# Recognition of a HIT domain-containing protein by a minibinder

The target was a HIT domain-containing protein, a member of the histidine triad family.

Target sequence: MTCIFCQIAADQLPSAMVYRDPYCMAFMDVHPLGQGHLLLIPLAHVEKLEQLPTVVRQHLYQVFDTLLAAQRRAGFGVEGTHLIVNDGKATNQHIPHAHLHLVPRQRGDGLGFGMRMFMHFTGIFGRRTPLETLRRQALVIAAELDPQALENLAHRTSQLRAESA

Starting minibinder, 79 residues: SDIMDNPPATLAIIARTRLQYVKAFREAAKNGEDPGIPPEDLRYYEREMKEFAERVYEKHPDVFNGYPDVRELLALLTQ

Folding the sequences together gives this model.
């Protein structure tokens, strides 16, 4: 059985990538719940976050923080963002590879957003957004990644590799 | 896992909730309000919601006996 997120991580399926390091990657969701919707995944194939070493989970949070700031500087989620993890069968986790949703909100989107959320997490994922559109959004978000935050993340990943050696 | 593997009562609630969103969107349109979803996407979701409710009824014909409003909502989708 082939995991779609593993294929994306292995560059075997196309994606609108925003960020990548030795432990994780972030890319645009093809069924966005809101404009600028990102997924953050560990590269390791685990179904639940608890299966990752604690230090890797902590690294994911630091990457999340950097992505959130970049998303907002790019104009997505300025008024608010949902961080969502569907971790386990009871949450209708559809892809058995841990992933974090960064879902931007817009003022006045409440009814449509509520419906999209309910449909998505009960099994109807809305229409696919064309990859070209997602790649343009990914470029705008990636351009807003803070260089100091990226440097800090690079030091963190080097430290994580030294600790596992 | 297939959503259709859920218990009939659960499927009825999901179908009803989905159809109630269609009603809310149509009311917003009547009132000149922006529902926050493009019309093309709304038509897509309305079709999917109707088809889902029909599948639930086909599999479990008596499931909506406790939900008379579902029949009314399905009628809205055929208009």
């Amino acid at each position: 059985m082939t995991c779609i997120f593993c294929q994306i991580a292995a560059d075997q399926l196309p994606s609108a990538m925003v960020y990548r390091d030795p432990y994780c990657m972030a890319f645009m969701d093809v069924h966005p719940l809101g404009q600028g919707h990102l997924l953050l995944i560990p590269l390791a194939h685990v179904e639940k976050l608890e299966q990752l070493p604690t230090v890797v989970r902590q690294h994911l949070y630091q990457v999340f923080d950097t992505l959130l700031a970049a998303q907002r500087r790019a104009g997505f989620g300025v008024e608010g963002t949902h961080l969502i993890v569907n971790d386990g069968k009871a949450t209708n986790q559809h892809i058995p590879h841990a992933h974090l949703h960064l879902v931007p909100r817009q003022r006045g989107d409440g009814l449509g957003f509520g419906m999209r959320m309910f449909m998505h997490f009960t099994g109807i994922f809305g229409r696919r957004t064309p990859l070209e559109t997602l790649r343009r959004q990914a470029l705008v978000i990636a351009a807003e990644l803070d260089p100091q935050a990226l440097e800090n993340l690079a030091h963190r990943t080097s430290q994580l590799r030294a600790e596992s050696a | 896992s297939d959503i259709m593997d859920n218990p009939p009562a659960t499927l009825a609630i999901i179908a009803r909730t989905r159809l109630q969103y269609v009603k809310a969107f149509r009311e917003a349109a009547k009132n000149g309000e922006d529902p926050g979803i493009p019309p093309e996407d709304l038509r897509y979701y309305e079709r999917e919601m109707k088809e889902f409710a029909e599948r639930v009824y086909e599999k479990h014909p008596d499931v909506f006996n406790g939900y008379p409003d579902v029949r009314e909502l399905l009628a809205l989708l055929t208009q």

The site on the target ran from G108 to R127. Its helical portion combined nonpolar L111, M115, F118 and M119 with several glycines, R116 and T122, and led into a loop ending at R127. All structures and binding effects described here were predicted by computation, and none was measured. Each trial mutated the best design so far, called the baseline. The starting design could not be placed reliably on the target.

## Trial 1: A24S+F25W

With A24S+F25W swapped in, the design ended up a weaker predicted binder. Its first helix gained a hydroxyl and a larger aromatic ring. Neither version had a dependable binding geometry, so contacts could not explain the loss, and both mutations were dropped.

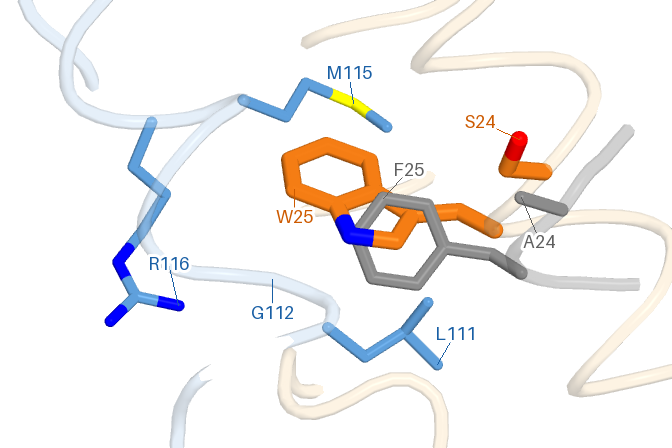
Binder mutations A24S+F25W near target L111, G112, M115 and R116, with old side chains gray, new ones orange and target residues blue. The close-ups each come from a single predicted structure, whose polar contacts are dashed; the text follows the consensus of the predictions, so the two can differ.

## Trial 2: G36Y+E40P

Computed against the baseline, G36Y+E40P was negative for binding and was discarded. Replacing a flexible loop glycine and putting proline in the binder's second helix may have strained its backbone, but the placement remained too uncertain to tell.

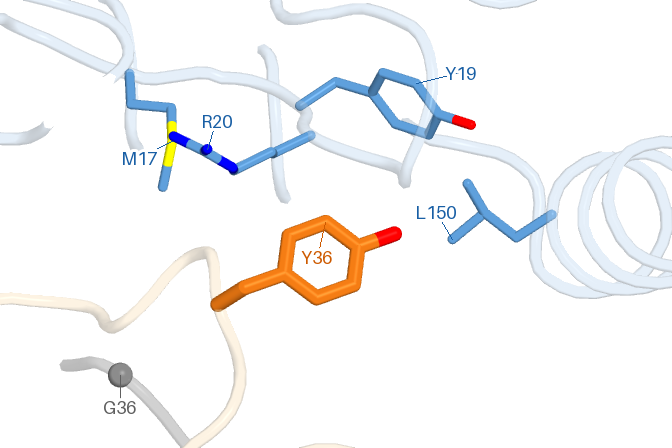
G36Y near target M17, Y19, R20 and L150, with the old binder superimposed on the new pose.

## Trial 3: F25V+E40I

The predicted affinity of F25V+E40I came out behind the baseline. The binder lost a ring from its first helix and a charge from its second, with no trustworthy interface to show which mattered. The starting design stayed.

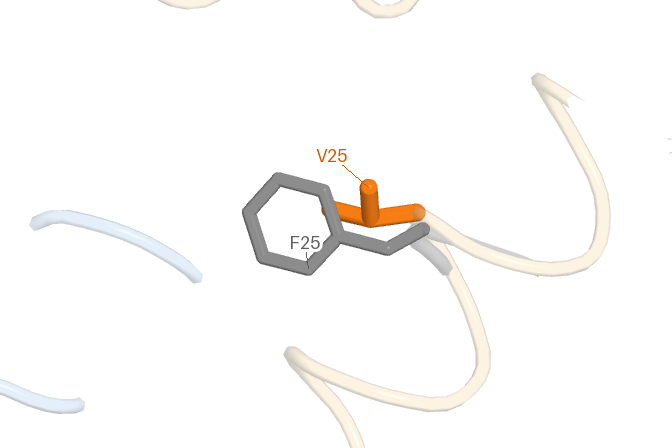
F25V, with the old binder superimposed on the new pose and no target residue near enough to draw.

## Trial 4: I3G+Y45M

For I3G+Y45M, the prediction was worse binding. The pair removed a branched side chain near the binder's amino terminus and exchanged a second-helix ring for a flexible thioether. The binding mode was still unresolved, and neither mutation was kept.

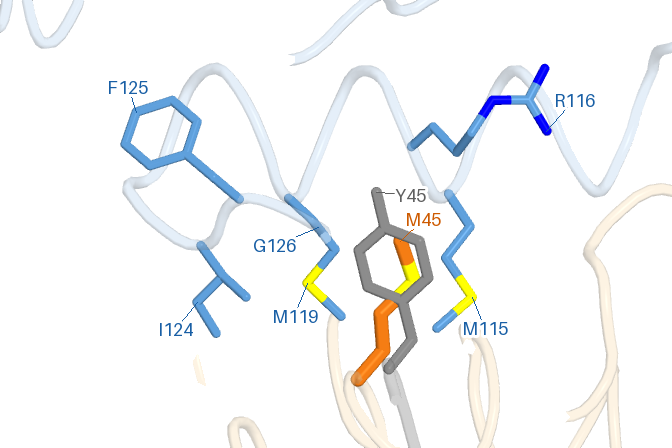
Y45M beside target M115, R116, M119 and I124 to G126.

## Trial 5: Y45F

The modelled effect of Y45F on binding was negative, and tyrosine was retained. Only a hydroxyl had been removed, which suggested that this group was useful, although no partner for it could be assigned.

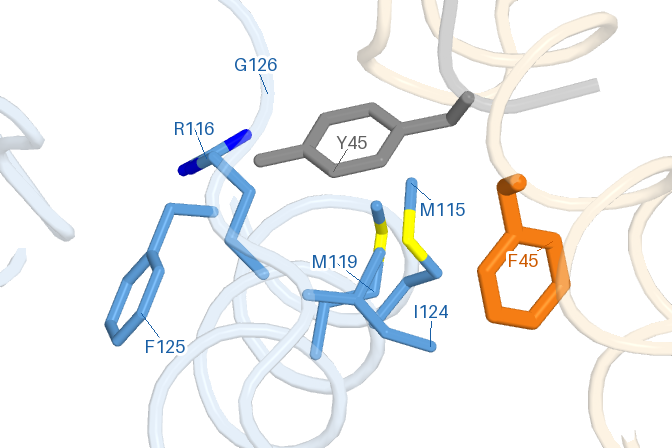
Y45F beside target M115, R116, M119 and I124 to G126.

## Trial 6: P35I+E48D

Predicted binding under P35I+E48D was impaired. The mutations replaced a rigid proline in the binder's loop and shortened an acid in its second helix. Without a credible complex the cause stayed open, and the baseline was unchanged.

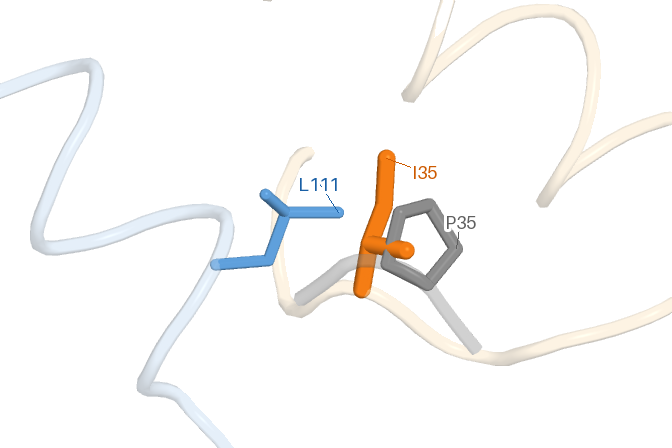
P35I beside target L111.

## Trial 7: D34K+P35T

Swapping in D34K+P35T gave a far stronger predicted binder, now with a well-defined position on the target. In the binder's loop, T35 lay against target L111 and formed a backbone-to-backbone hydrogen bond with target G112, while K34 made no persistent contact.

Proline restricts the backbone and lacks an amide hydrogen, so its replacement may have allowed this pairing. Yet isoleucine had not helped alongside E48D, so threonine itself or the accompanying mutations probably mattered too. Both mutations entered the baseline.

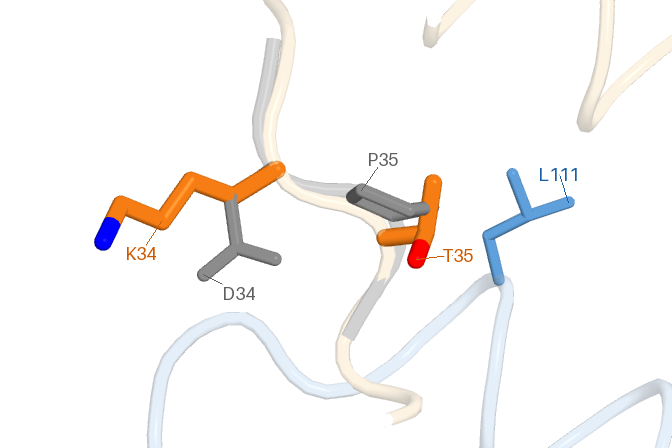
D34K+P35T with target L111.

## Trial 8: I37M

Computed against the new baseline, I37M was positive for binding and was carried forward. In the binder's loop, isoleucine had touched target G112 and R116, and methionine kept both while reaching M115. Its longer, unbranched chain probably fitted the helix surface more closely. Elsewhere, binder I3 gained contact with target T122, and binder M49 with target M115.

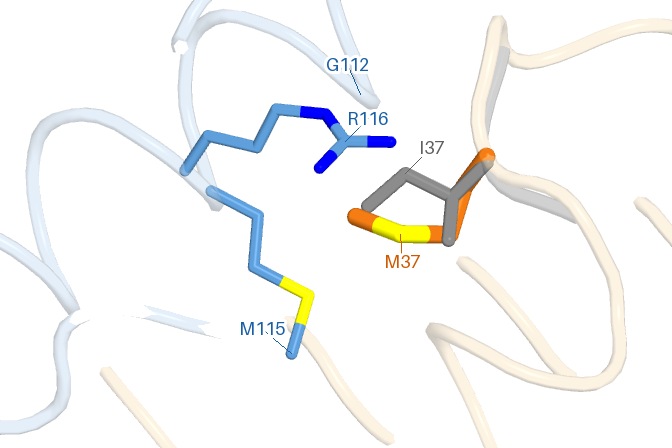
I37M with target G112, M115 and R116.

## Trial 9: F25N+M49T

The expected affinity of F25N+M49T came out far behind, and the pair was rejected. Binder F25 had covered target L111, G112 and M115, while binder M49 had met target M115 and M119. With smaller, polar residues at both positions, the binder could no longer be placed reliably. Lost hydrophobic burial was the likely cause, though the two contributions could not be separated.

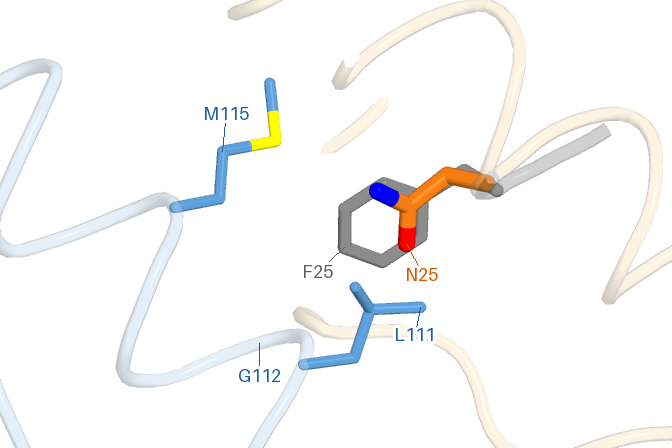
F25N, with the variant superimposed on the earlier pose beside target L111, G112 and M115.

## Trial 10: I14F+D41E

For I14F+D41E, the prediction was far worse binding. In the binder's first helix, I14 had contacted target F118 and T122, but phenylalanine retained only T122. In its second, D41 had formed salt bridges with target R116 and R127, but glutamate held only R116. Binder A24 also lost target L111, although binder R18 gained packing against target T122. Both larger side chains apparently fitted less well despite their similar chemistry, and neither was adopted.

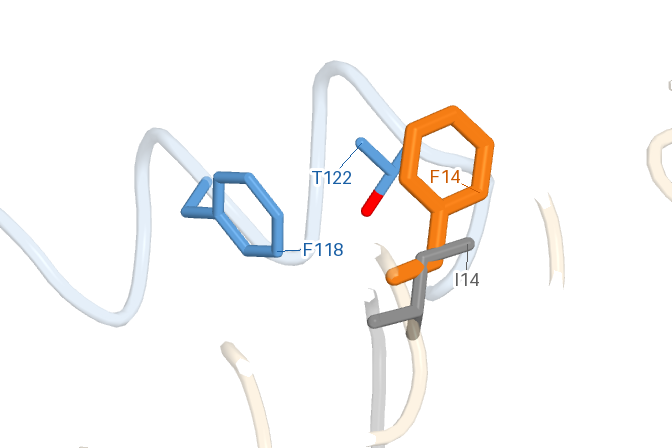
I14F with target F118 and T122.

## Trial 11: Y21F+M37I

The computed effect of Y21F+M37I was negative, leaving the baseline in place. In the binder's first helix, F21 preserved the ring's contacts with target L111, G114, M115 and F118, but lost tyrosine's hydrogen bond to the G114 backbone. Binder I37 lacked methionine's contact with target R116, and binder M49 lost target M115. Because M37I reversed an earlier gain, the cost of the missing hydroxyl remained uncertain.

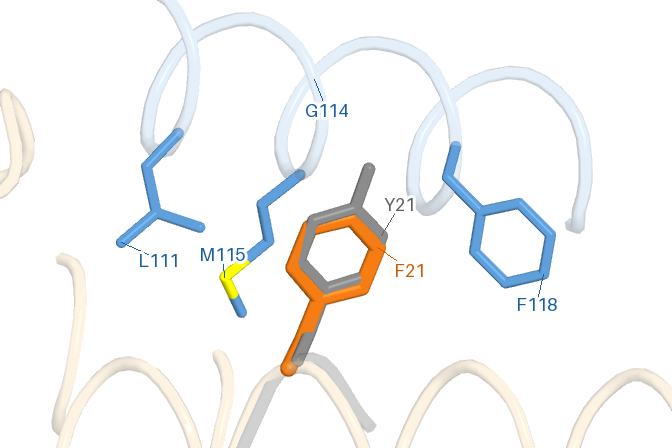
Y21F with target L111, G114, M115 and F118.

## Trial 12: R18M+Y57K

Modelled binding under R18M+Y57K was improved, and both joined the baseline. In the binder's first helix, R18 had contacted target F118, M119 and I124 and hydrogen-bonded to T122. Methionine kept only F118 and M119. Target I124 gained binder I3 as a neighbour and lost binder Y45, while position 57 in the binder's second helix had no lasting contact before or after.

An uncharged chain may have suited this nonpolar patch by avoiding the cost of stripping water from arginine. The contacts alone did not explain the gain, and Y57K could have contributed indirectly.

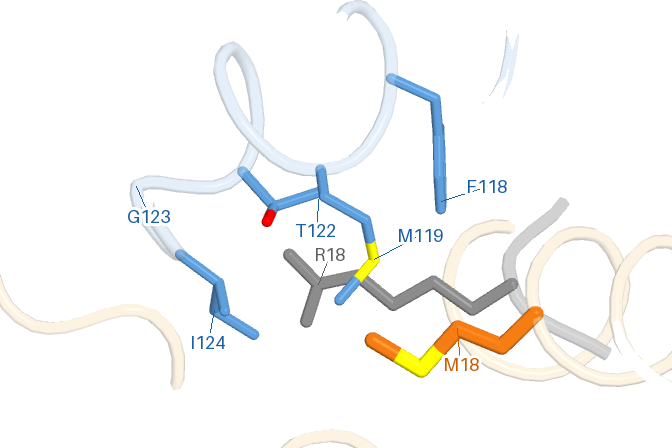
R18M with target F118, M119 and T122 to I124.

## Trial 13: D41W

With D41W swapped in, the design was predicted to bind much like the baseline. Tryptophan gave up the salt bridges to target R116 and R127, but rested against both arginines and reached target P32, G34 and Q35. Broader packing plausibly offset the lost charge pairing. Aspartate was retained.

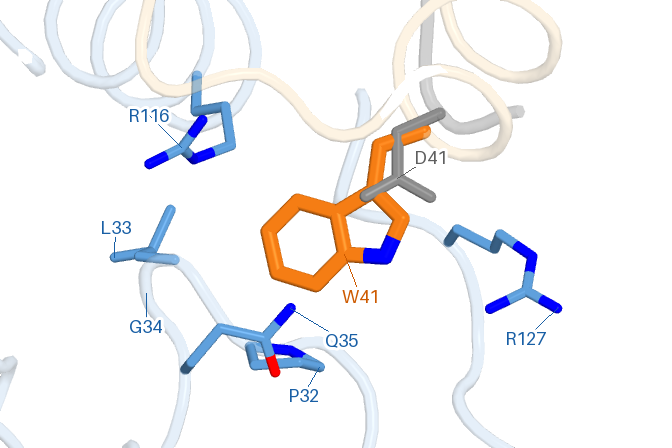
D41W with target P32 to Q35, R116 and R127.

## Trial 14: E40D+Y45V

Computed against the baseline, E40D+Y45V was strongly negative for binding and was discarded. Both mutations shortened side chains in the binder's second helix. E40 had formed a salt bridge with target R127, whereas aspartate found no stable partner. Valine kept tyrosine's contacts with target M115 and M119 but lost R116 and G126. Insufficient reach at either or both positions was the likely explanation.

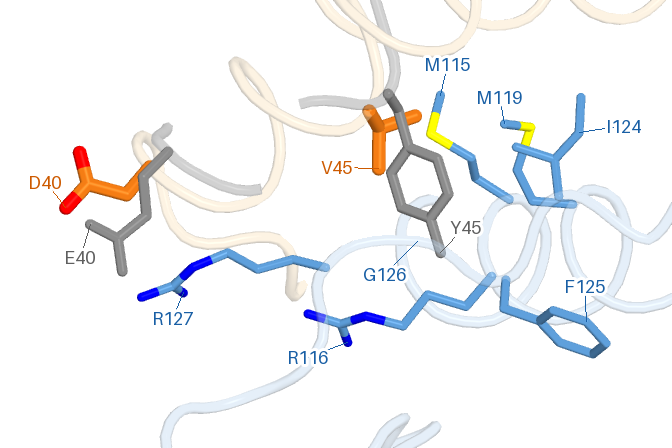
E40D+Y45V with target M115, R116, M119 and I124 to R127.

## Trial 15: T35P

The predicted affinity of T35P came out behind, so threonine stayed. Proline only grazed target L111 and G112, and the backbone hydrogen bond disappeared. Binder F25, E40 and M49 also lost packing against target G112, R127 and M115, respectively. With K34 still present, this reversal isolated a contribution from T35, which probably helped to seat the wider interface.

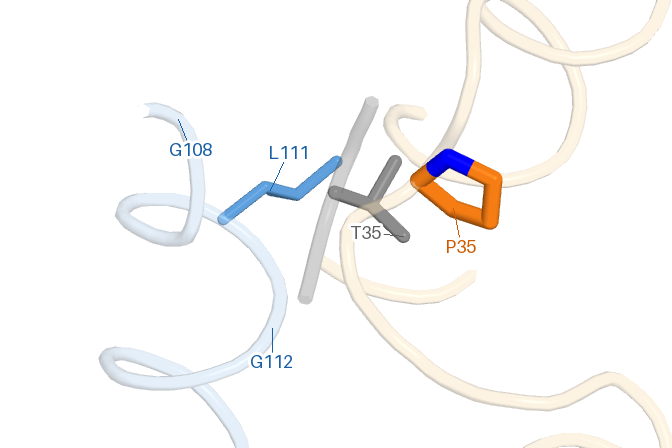
T35P with target G108, L111 and G112.

## The final design: R18M+D34K+P35T+I37M+Y57K

The best design came from trial 12 and was predicted to bind far better than the start, with a confidently modelled interface.

Final sequence: SDIMDNPPATLAIIARTMLQYVKAFREAAKNGEKTGMPPEDLRYYEREMKEFAERVKEKHPDVFNGYPDVRELLALLTQ

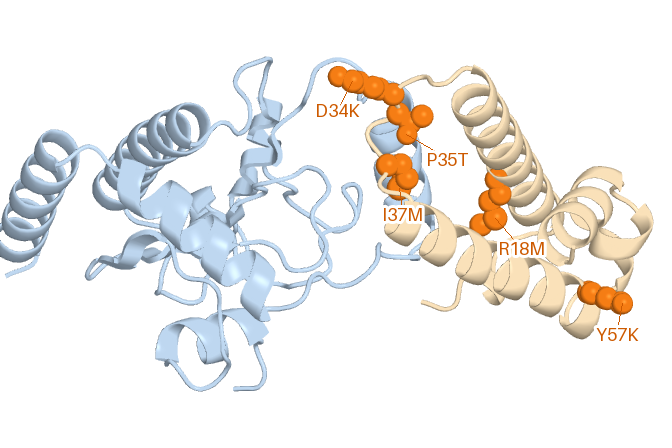
The final complex, with the target pale blue, the binder pale orange and side chains that differ from the start as orange spheres.

## What the target wanted from a binder

The predictions favored close nonpolar cover of the target helix. Binder F25 and M37 lay over target G112 and M115, binder I14 and M18 met target F118, and binder Y45 and M49 covered target M115 and M119. Single mutations supported methionine over isoleucine at binder position 37 and tyrosine over phenylalanine at 45, while the other preferences in this group rested on paired mutations.

The favored polar contacts ran from the binder's T35 backbone and Y21 hydroxyl to the target backbone, and from its acids to the target arginines. Binder E40 reached target R127, and binder D41 bridged target R116 and R127, although tryptophan served about equally at 41.

The predictions argued against proline at binder position 35 and, on paired evidence, against small polar residues at 25 and 49, phenylalanine at 14, glutamate at 41, and shortened side chains at 40 and 45.